# Side-chain replacements in a minibinder for S-protein homolog 7

The target is S-protein homolog 7 from Arabidopsis thaliana.

Target sequence: SKLFPKNQLYFRNSFNRNYDILTVHCKSDKDDLGIHTVARSYVYFFKFGDSIFGDTEIVCTLNHGVSATKYKVTFTAYKESRFVIRFGAIKIWEARDDGIYLTDEDHDAVKMYGW

Starting binder: MTRDEYLASEAIRVGTGQDLDTNEEFEVYVLEEPDGEATVFVRSADGWRDVLDDATPEQVAALKANFDEIRAAR

The predicted pose of the binder on its target:
């Protein structure tokens, strides 16, 4: 494990309003991580090693909103590369009022999805 | 003062986390350094660790520089 650092995925609530709670539900083919609620300016993270068969994929559903106005986006938050060898990915997913942003080793924060 | 003592006094808990391989749970902290940069740390039963605690020293240096660039670009 010390020769191969683990991947780390962070999910941060960057909404402007305190009442806007982020719900994060991630799954892989082996694990259901359960539902995690994240208050404004708080984070939820997890770390894991890649599969030796190069098939690790984490799919996450992010929810927010109050009353009748609810938003839900499902996306691939991590997928192991078959073509580029990396020693542990660090991905910071950020829920902002206007969308879901990613910061990682390759990019500054980029809007990846809308609500 | 030691780094652990500094973290204990100055870092603010902002979340939780888990290791999917071991089922170990962590508390997540942010420290604002005097220069205004923010660093993410975790606290477990073994004490304080930065986000890159599972890497070799060589990998930690490389990943830390990359991680710092990601934070700085925010």
């Amino acid at each position: 494990s010390k020769l191969f650092p683990k991947n780390q995925l962070y999910f941060r609530n960057s909404f402007n309003r305190n009442y806007d709670i982020l719900t994060v539900h991630c799954k892989s083919d082996k694990d259901d991580l359960g539902i995690h609620t994240v208050a404004r300016s708080y984070v939820y993270f997890f770390k894991f090693g890649d599969s030796i068969f190069g098939d690790t994929e984490i799919v996450c559903t992010l929810n927010h909103g109050v009353s009748a106005t609810k938003y839900k986006v499902t996306f691939t938050a991590y997928k192991e590369s078959r073509f580029v060898i990396r020693f542990g990915a660090i991905k910071i997913w950020e829920a902002r009022d206007d969308g879901i942003y990613l910061t990682d080793e390759d990019h500054d924060a980029v809007k990846m999805y809308g609500w | 003062m030691t780094r652990d003592e500094y973290l204990a006094s100055e870092a603010i808990r902002v979340g939780t986390g888990q290791d999917l391989d071991t089922n170990e749970e962590f508390e997540v902290y942010v420290l604002e350094e005097p220069d205004g940069e923010a660093t993410v740390f975790v606290r477990s039963a073994d004490g304080w660790r930065d986000v890159l605690d599972d890497a070799t020293p060589e990998q930690v240096a490389a990943l830390k520089a990359n991680f710092d660039e990601i934070r700085a670009a925010r």

All structures and binding effects here are computed, not measured.

## D19L, F67A and R74V

The first baseline is the starting binder, whose D19 forms a salt bridge with target K6 and rests against K47. Binder F67 and R74 make no lasting target contact. Is the D19L/F67A/R74V mutant going to bind worse?

Result: Yes, predicted binding is far worse, with no reliable pose. Losing the salt bridge is a plausible cause, though F67A could also loosen the binder's fold. The baseline stays.

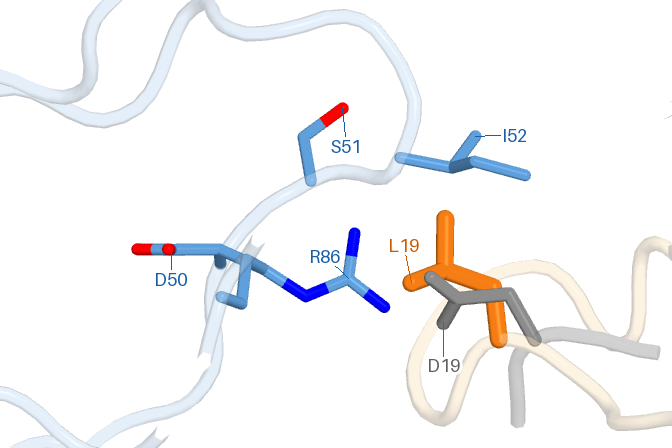
D19L near target D50, I52 and R86, with the old binder overlaid on the new pose (old side chain gray, new orange, target residues blue). Here and below, any dashes link polar atoms that lie close in one sampled model; the description keeps to bonds found in a majority of the models.

## V14M, D53Q, N66H and R74I

Binder V14 pairs with target V43 through backbone hydrogen bonding, while binder D53, N66 and R74 lack steady partners. Are V14M, D53Q, N66H and R74I likely to hurt the interaction?

Result: No, the predicted interaction stays about the same. Methionine preserves the pairing, Q53 makes a backbone hydrogen bond to target S1, and H66 meets target R12, I92 and E94. The contacts do not explain why these additions bring no benefit. The baseline stays.

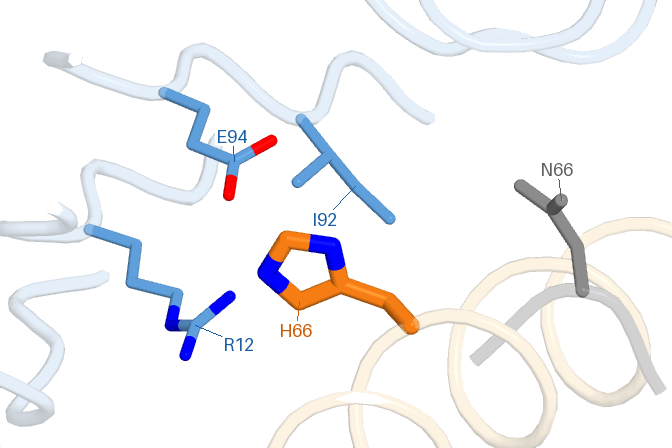
N66H with target R12, I92 and E94, the old binder overlaid on the new pose.

## G17V and N66R

G17, in the binder's first strand, grazes target F45; N66, in its second helix, has no steady partner. Do G17V and N66R impair binding?

Result: Yes, modelled binding is severely impaired, and no dependable pose emerges. The paired strand may leave no room for a side chain at position 17, although the arginine could also be responsible. Neither replacement is kept.

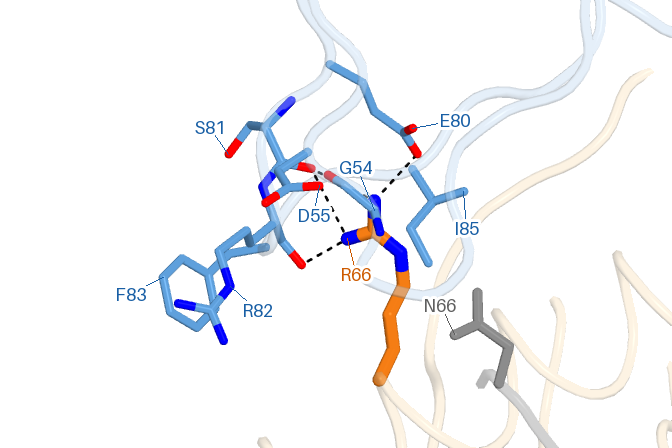
N66R near target D55, E80, R82 and F83, the old binder overlaid on the new pose.

## V14L and D21S

Binder V14 pairs with target V43. Binder loop residue D21 forms a salt bridge with target K6, touches F48 and hydrogen-bonds to the G49 backbone. How would V14L and D21S change engagement?

Result: They leave predicted engagement essentially unchanged. Leucine retains the backbone pairing, while serine has only a hydrogen bond to target K6. A new salt bridge between binder D54 and target K2 may offset the losses. The baseline stays.

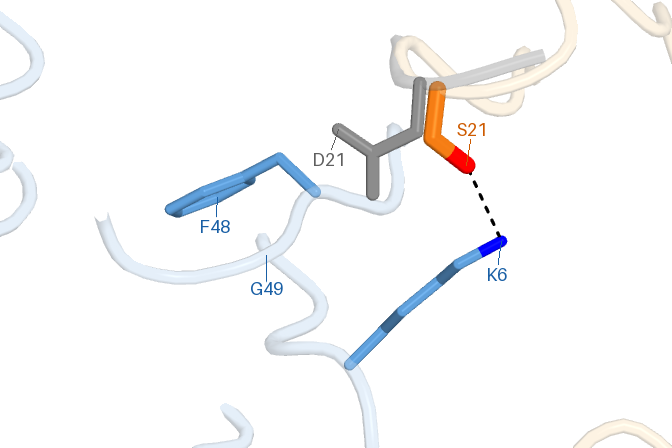
D21S with target K6, F48 and G49.

## F26Y and A73R

F26, in the binder's second strand, lies against target F45 and K47. A73, late in its second helix, makes no lasting contact. How do F26Y and A73R look for binding?

Result: Promising: predicted binding improves, and this mutant becomes the baseline. The pose shifts, bringing binder L52 against target Y10, while Y26 keeps the old ring's partners. R73 lies against target R40 and hydrogen-bonds to its backbone despite their like charges. This may anchor the helix end, but neither replacement is tested alone.

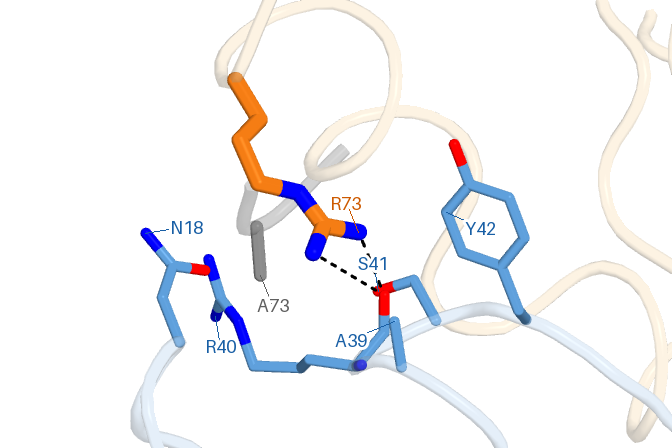
A73R with target R40, S41 and Y42, the old binder overlaid on the new pose.

## Q18K, V28L, A62V and N66A

Binder Q18 pairs through its backbone with target F45 and K47, and binder V28 contacts target V43 and F45. On the binder's helix, A62 touches target I92, and N66 skims target R12, S14 and S41. Is the Q18K/V28L/A62V/N66A mutant going to bind worse?

Result: No, it is predicted to bind better and becomes the baseline. K18 keeps the pairing, L28 contacts target F45, V62 stays on target I92, and A66 makes only glancing contacts. Binder Q59 gains hydrogen bonds to target Q8 and Y10, as binder V51 and L52 lose contacts there. The helix may sit more snugly, though no single replacement can be credited.

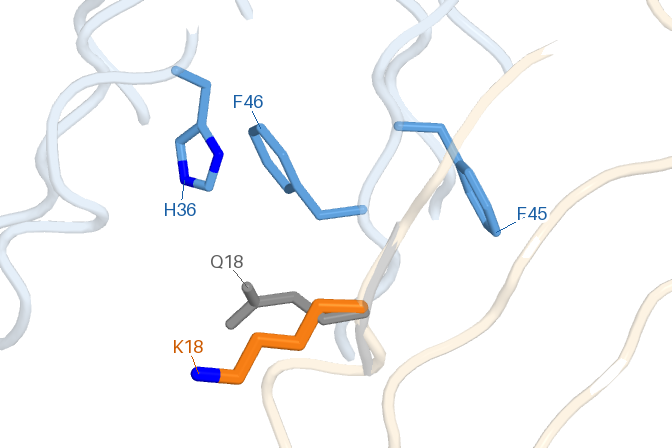
Q18K with target H36, F45 and F46.

## V14I, T16I, Y26F and V62F

Binder V14 and T16 pair with the target strand carrying V43 and F45. Binder Y26 touches target F45 and K47, and binder V62 touches target I92. Are V14I, T16I, Y26F and V62F likely to hurt the interaction?

Result: No, the computed interaction is about the same. The strand contacts persist, and F62 spreads across target Y10, R12, V43, I92 and E94. Binder Q59 stops packing against target Y10, so the larger ring may merely trade one contact for another. The baseline stays.

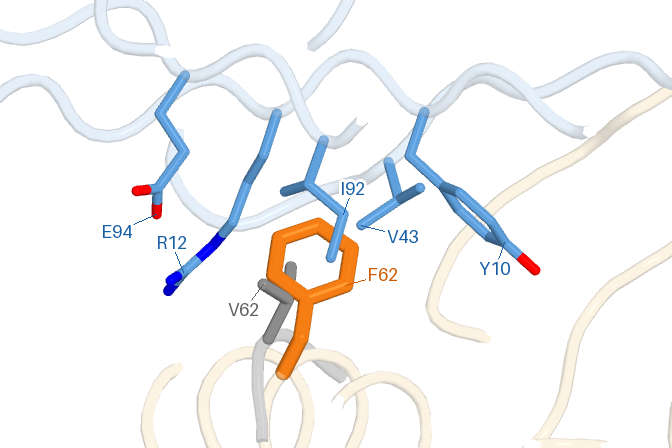
V62F with target Y10, R12, V43, I92 and E94.

## K18I, D19Y, T22E and A65W

Binder K18 pairs with target F45 and K47, and its neighbour D19 holds the salt bridge to target K6. Binder T22 and A65 brush target K6 and R12, respectively. Do K18I, D19Y, T22E and A65W impair binding?

Result: Yes, predicted binding is greatly impaired, leaving no trustworthy pose. As with D19L, removing a negative charge beside two target lysines may be costly, though the other replacements could contribute. All are discarded.

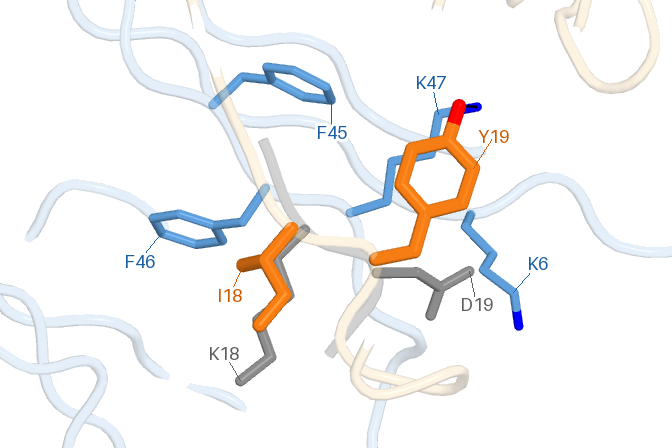
K18I and D19Y with target K6, F45, F46 and K47.

## K18F, D19E and E69Y

Binder K18 and D19 again supply backbone pairing and the bridge to target K6. Binder E69 forms a salt bridge with target R12 and a hydrogen bond with S41. How would K18F, D19E and E69Y change engagement?

Result: They weaken predicted engagement, so the baseline stays. In a shifted pose, F18 meets target L33, Y44 and F46, and E19 retains its salt bridge. Y69 turns to target E94 and R96. Losing the links to target R12 and S41 may outweigh the added packing, or the longer acid at binder position 19 may fit less well.

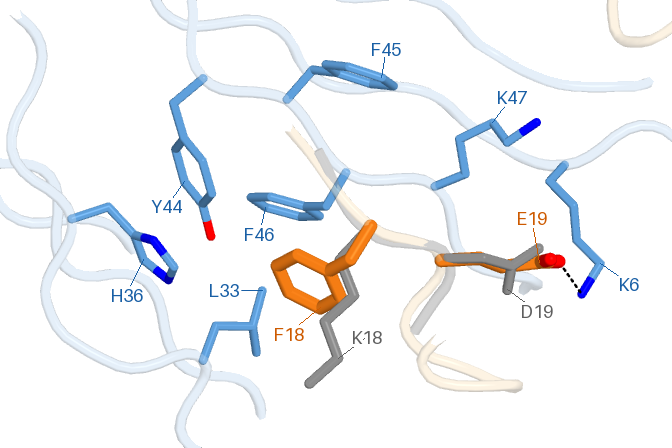
K18F and D19E with target K6, L33, Y44, F46 and K47.

## K18L, Y26F, L28V and V51I

Binder K18 and Y26 meet target F45 and K47, by backbone pairing and packing respectively. Binder L28 also touches target F45, while binder V51 has no steady partner. How do K18L, Y26F, L28V and V51I look for binding?

Result: Unremarkable, with predicted binding about unchanged. Those contacts survive, and I51 adds packing against target F45 and a backbone hydrogen bond to Q8. Binder Q59 loses its hydrogen bonds to target Q8 and Y10, perhaps cancelling the gain. The baseline stays.

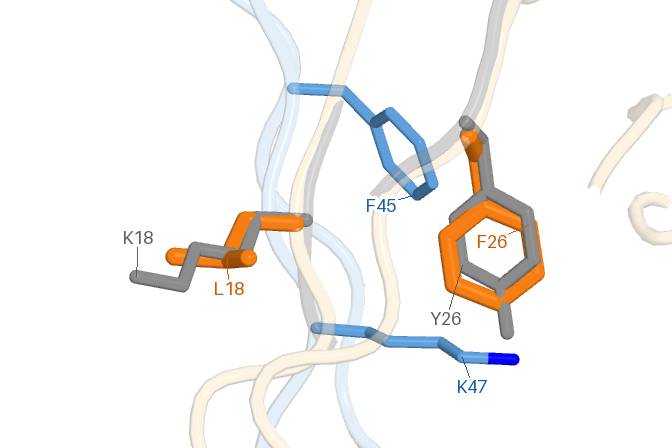
K18L and Y26F with target F45 and K47.

## D54R, Q59Y and I70L

Binder loop residue D54 forms a salt bridge with target K2. On the binder's helix, Q59 hydrogen-bonds to target Q8 and Y10 and touches I90, while I70 rests against target S41 and Y42. Is the D54R/Q59Y/I70L mutant going to bind worse?

Result: No, it is predicted to bind slightly better and becomes the baseline. R54 hydrogen-bonds to the backbone of target F87 and G88 and touches I90. Y59 hydrogen-bonds to target Y10 and lies across Y10, I90 and I92, while L70 keeps the same partners. Tyrosine plausibly suits this largely nonpolar patch, but its contribution is not isolated.

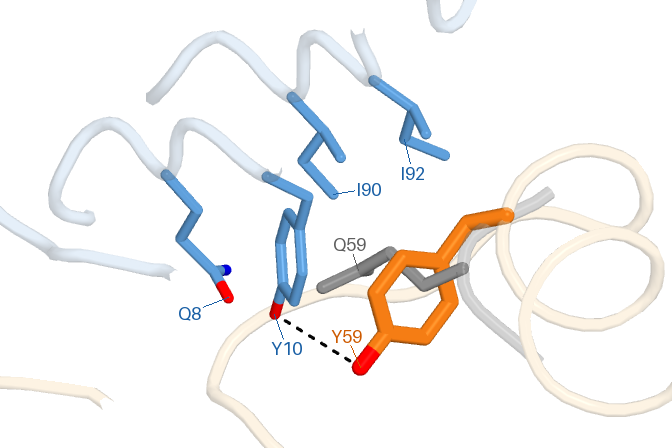
Q59Y with target Q8, Y10, I90 and I92.

## T16W and R73D

Binder T16 pairs with target V43 and F45. Binder R73 hydrogen-bonds to target S41 and the R40 backbone, close to that residue's positive charge. Are T16W and R73D likely to hurt the interaction?

Result: No, the interaction is expected to stay about the same. W16 keeps the pairing and reaches target V38 and Y44, and D73 forms a salt bridge with target R40. Losing the arginine's hydrogen bonds and a bridge between binder D53 and target K47 may balance these gains. The baseline stays.

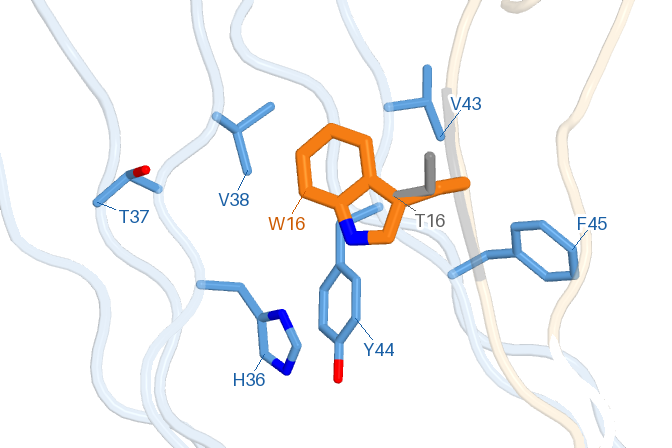
T16W with target V38, V43, Y44 and F45.

## R13V, D53Y and A65Q

Binder R13 and A65 graze target Y42 and R12, respectively, and binder D53 forms a salt bridge with target K47. Do R13V, D53Y and A65Q impair binding?

Result: No; modelled binding remains about level. V13 still grazes target Y42, Y53 exchanges the bridge for contacts with target Q8 and I90, and Q65 settles against target R12. Binder R54 loses its bonds to target F87 and G88, suggesting that the loop trades attachments. The baseline stays.

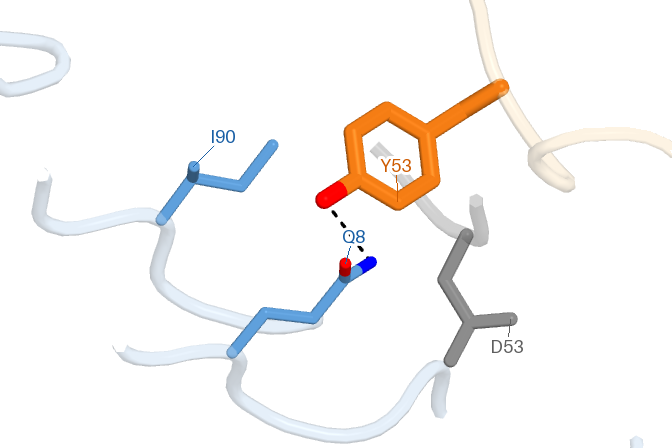
D53Y with target Q8 and I90, the old binder overlaid on the new pose.

## G17S, R54N, V62L and L70V

Binder G17 skims target F45, and binder R54 contacts target F87, G88 and I90. On the binder's helix, V62 touches target I92 and E94, and L70 touches target S41 and Y42. How would G17S, R54N, V62L and L70V change engagement?

Result: They sharply weaken predicted engagement, and the pose is uncertain. Like the G17V mutant, this suggests that position 17 needs glycine, although shorter side chains at 54 and 70 could also lose contact. The baseline stays.

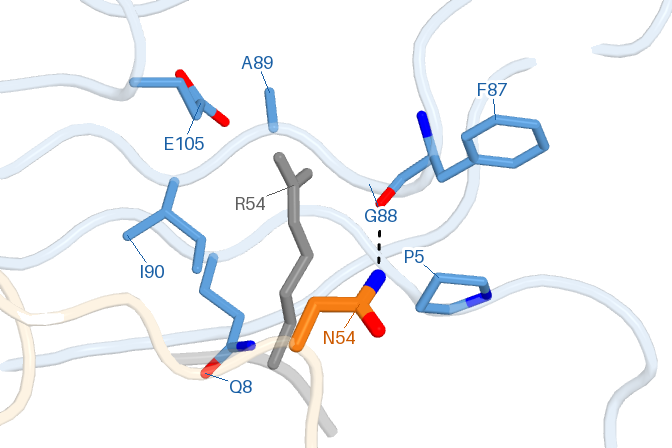
R54N with target Q8, F87, G88 and I90.

## G15W, Y26W and E69W

Binder G15 brushes target Y42 and V43, binder Y26 lies against target F45 and K47, and binder E69 links to target R12 and S41. How do G15W, Y26W and E69W look for binding?

Result: Poor; predicted binding deteriorates greatly, without a credible pose. Bulky tryptophans may crowd the strand pairing, and E69W removes the acid facing target R12. These effects cannot be separated, and none of the replacements is kept.

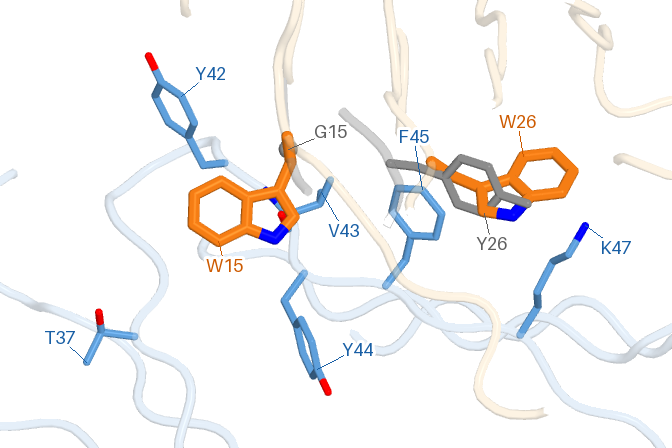
G15W and Y26W with target Y42, V43, F45 and K47.

## What the predictions favor

The best design overall is the D54R/Q59Y/I70L mutant, which also carries Q18K, F26Y, V28L, A62V, N66A and A73R. It is predicted to bind far better than the start, with a confidently modelled interface.

Final binder: MTRDEYLASEAIRVGTGKDLDTNEEYELYVLEEPDGEATVFVRSADGWRDVLDRATPEYVAVLKAAFDELRARR

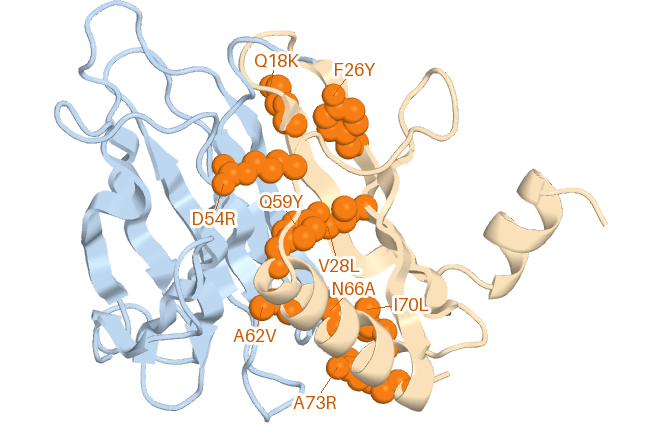
The final complex, with the target pale blue, the binder pale orange and side chains that differ from the start as orange spheres.

The predictions favor a binder strand whose backbone pairs with target V43, F45 and K47. Binder positions 14, 16 and 18 accept varied side chains, while 15 and 17 appear best left as glycine. Nearby, they favor aspartate at binder position 19 facing target K6, with binder L20 covering target L33, F46 and F48. Phenylalanine or tyrosine at binder position 26 and an aliphatic residue at 28 suit target F45.

Along the binder's second helix, the favored arrangement puts tyrosine at 59 and a nonpolar residue at 62 over target Y10, I90 and I92. It has alanine at 66, glutamate at 69 facing target R12, and an aliphatic residue at 70 against target Y42. Binder R54 and R73 reach target backbone, though aspartate also serves at 73.

Because replacements come in groups, these preferences are inferences. The predictions argue against filling the strand's glycine positions, removing the acids at 19 and 69, or adding bulk merely to touch more of the target.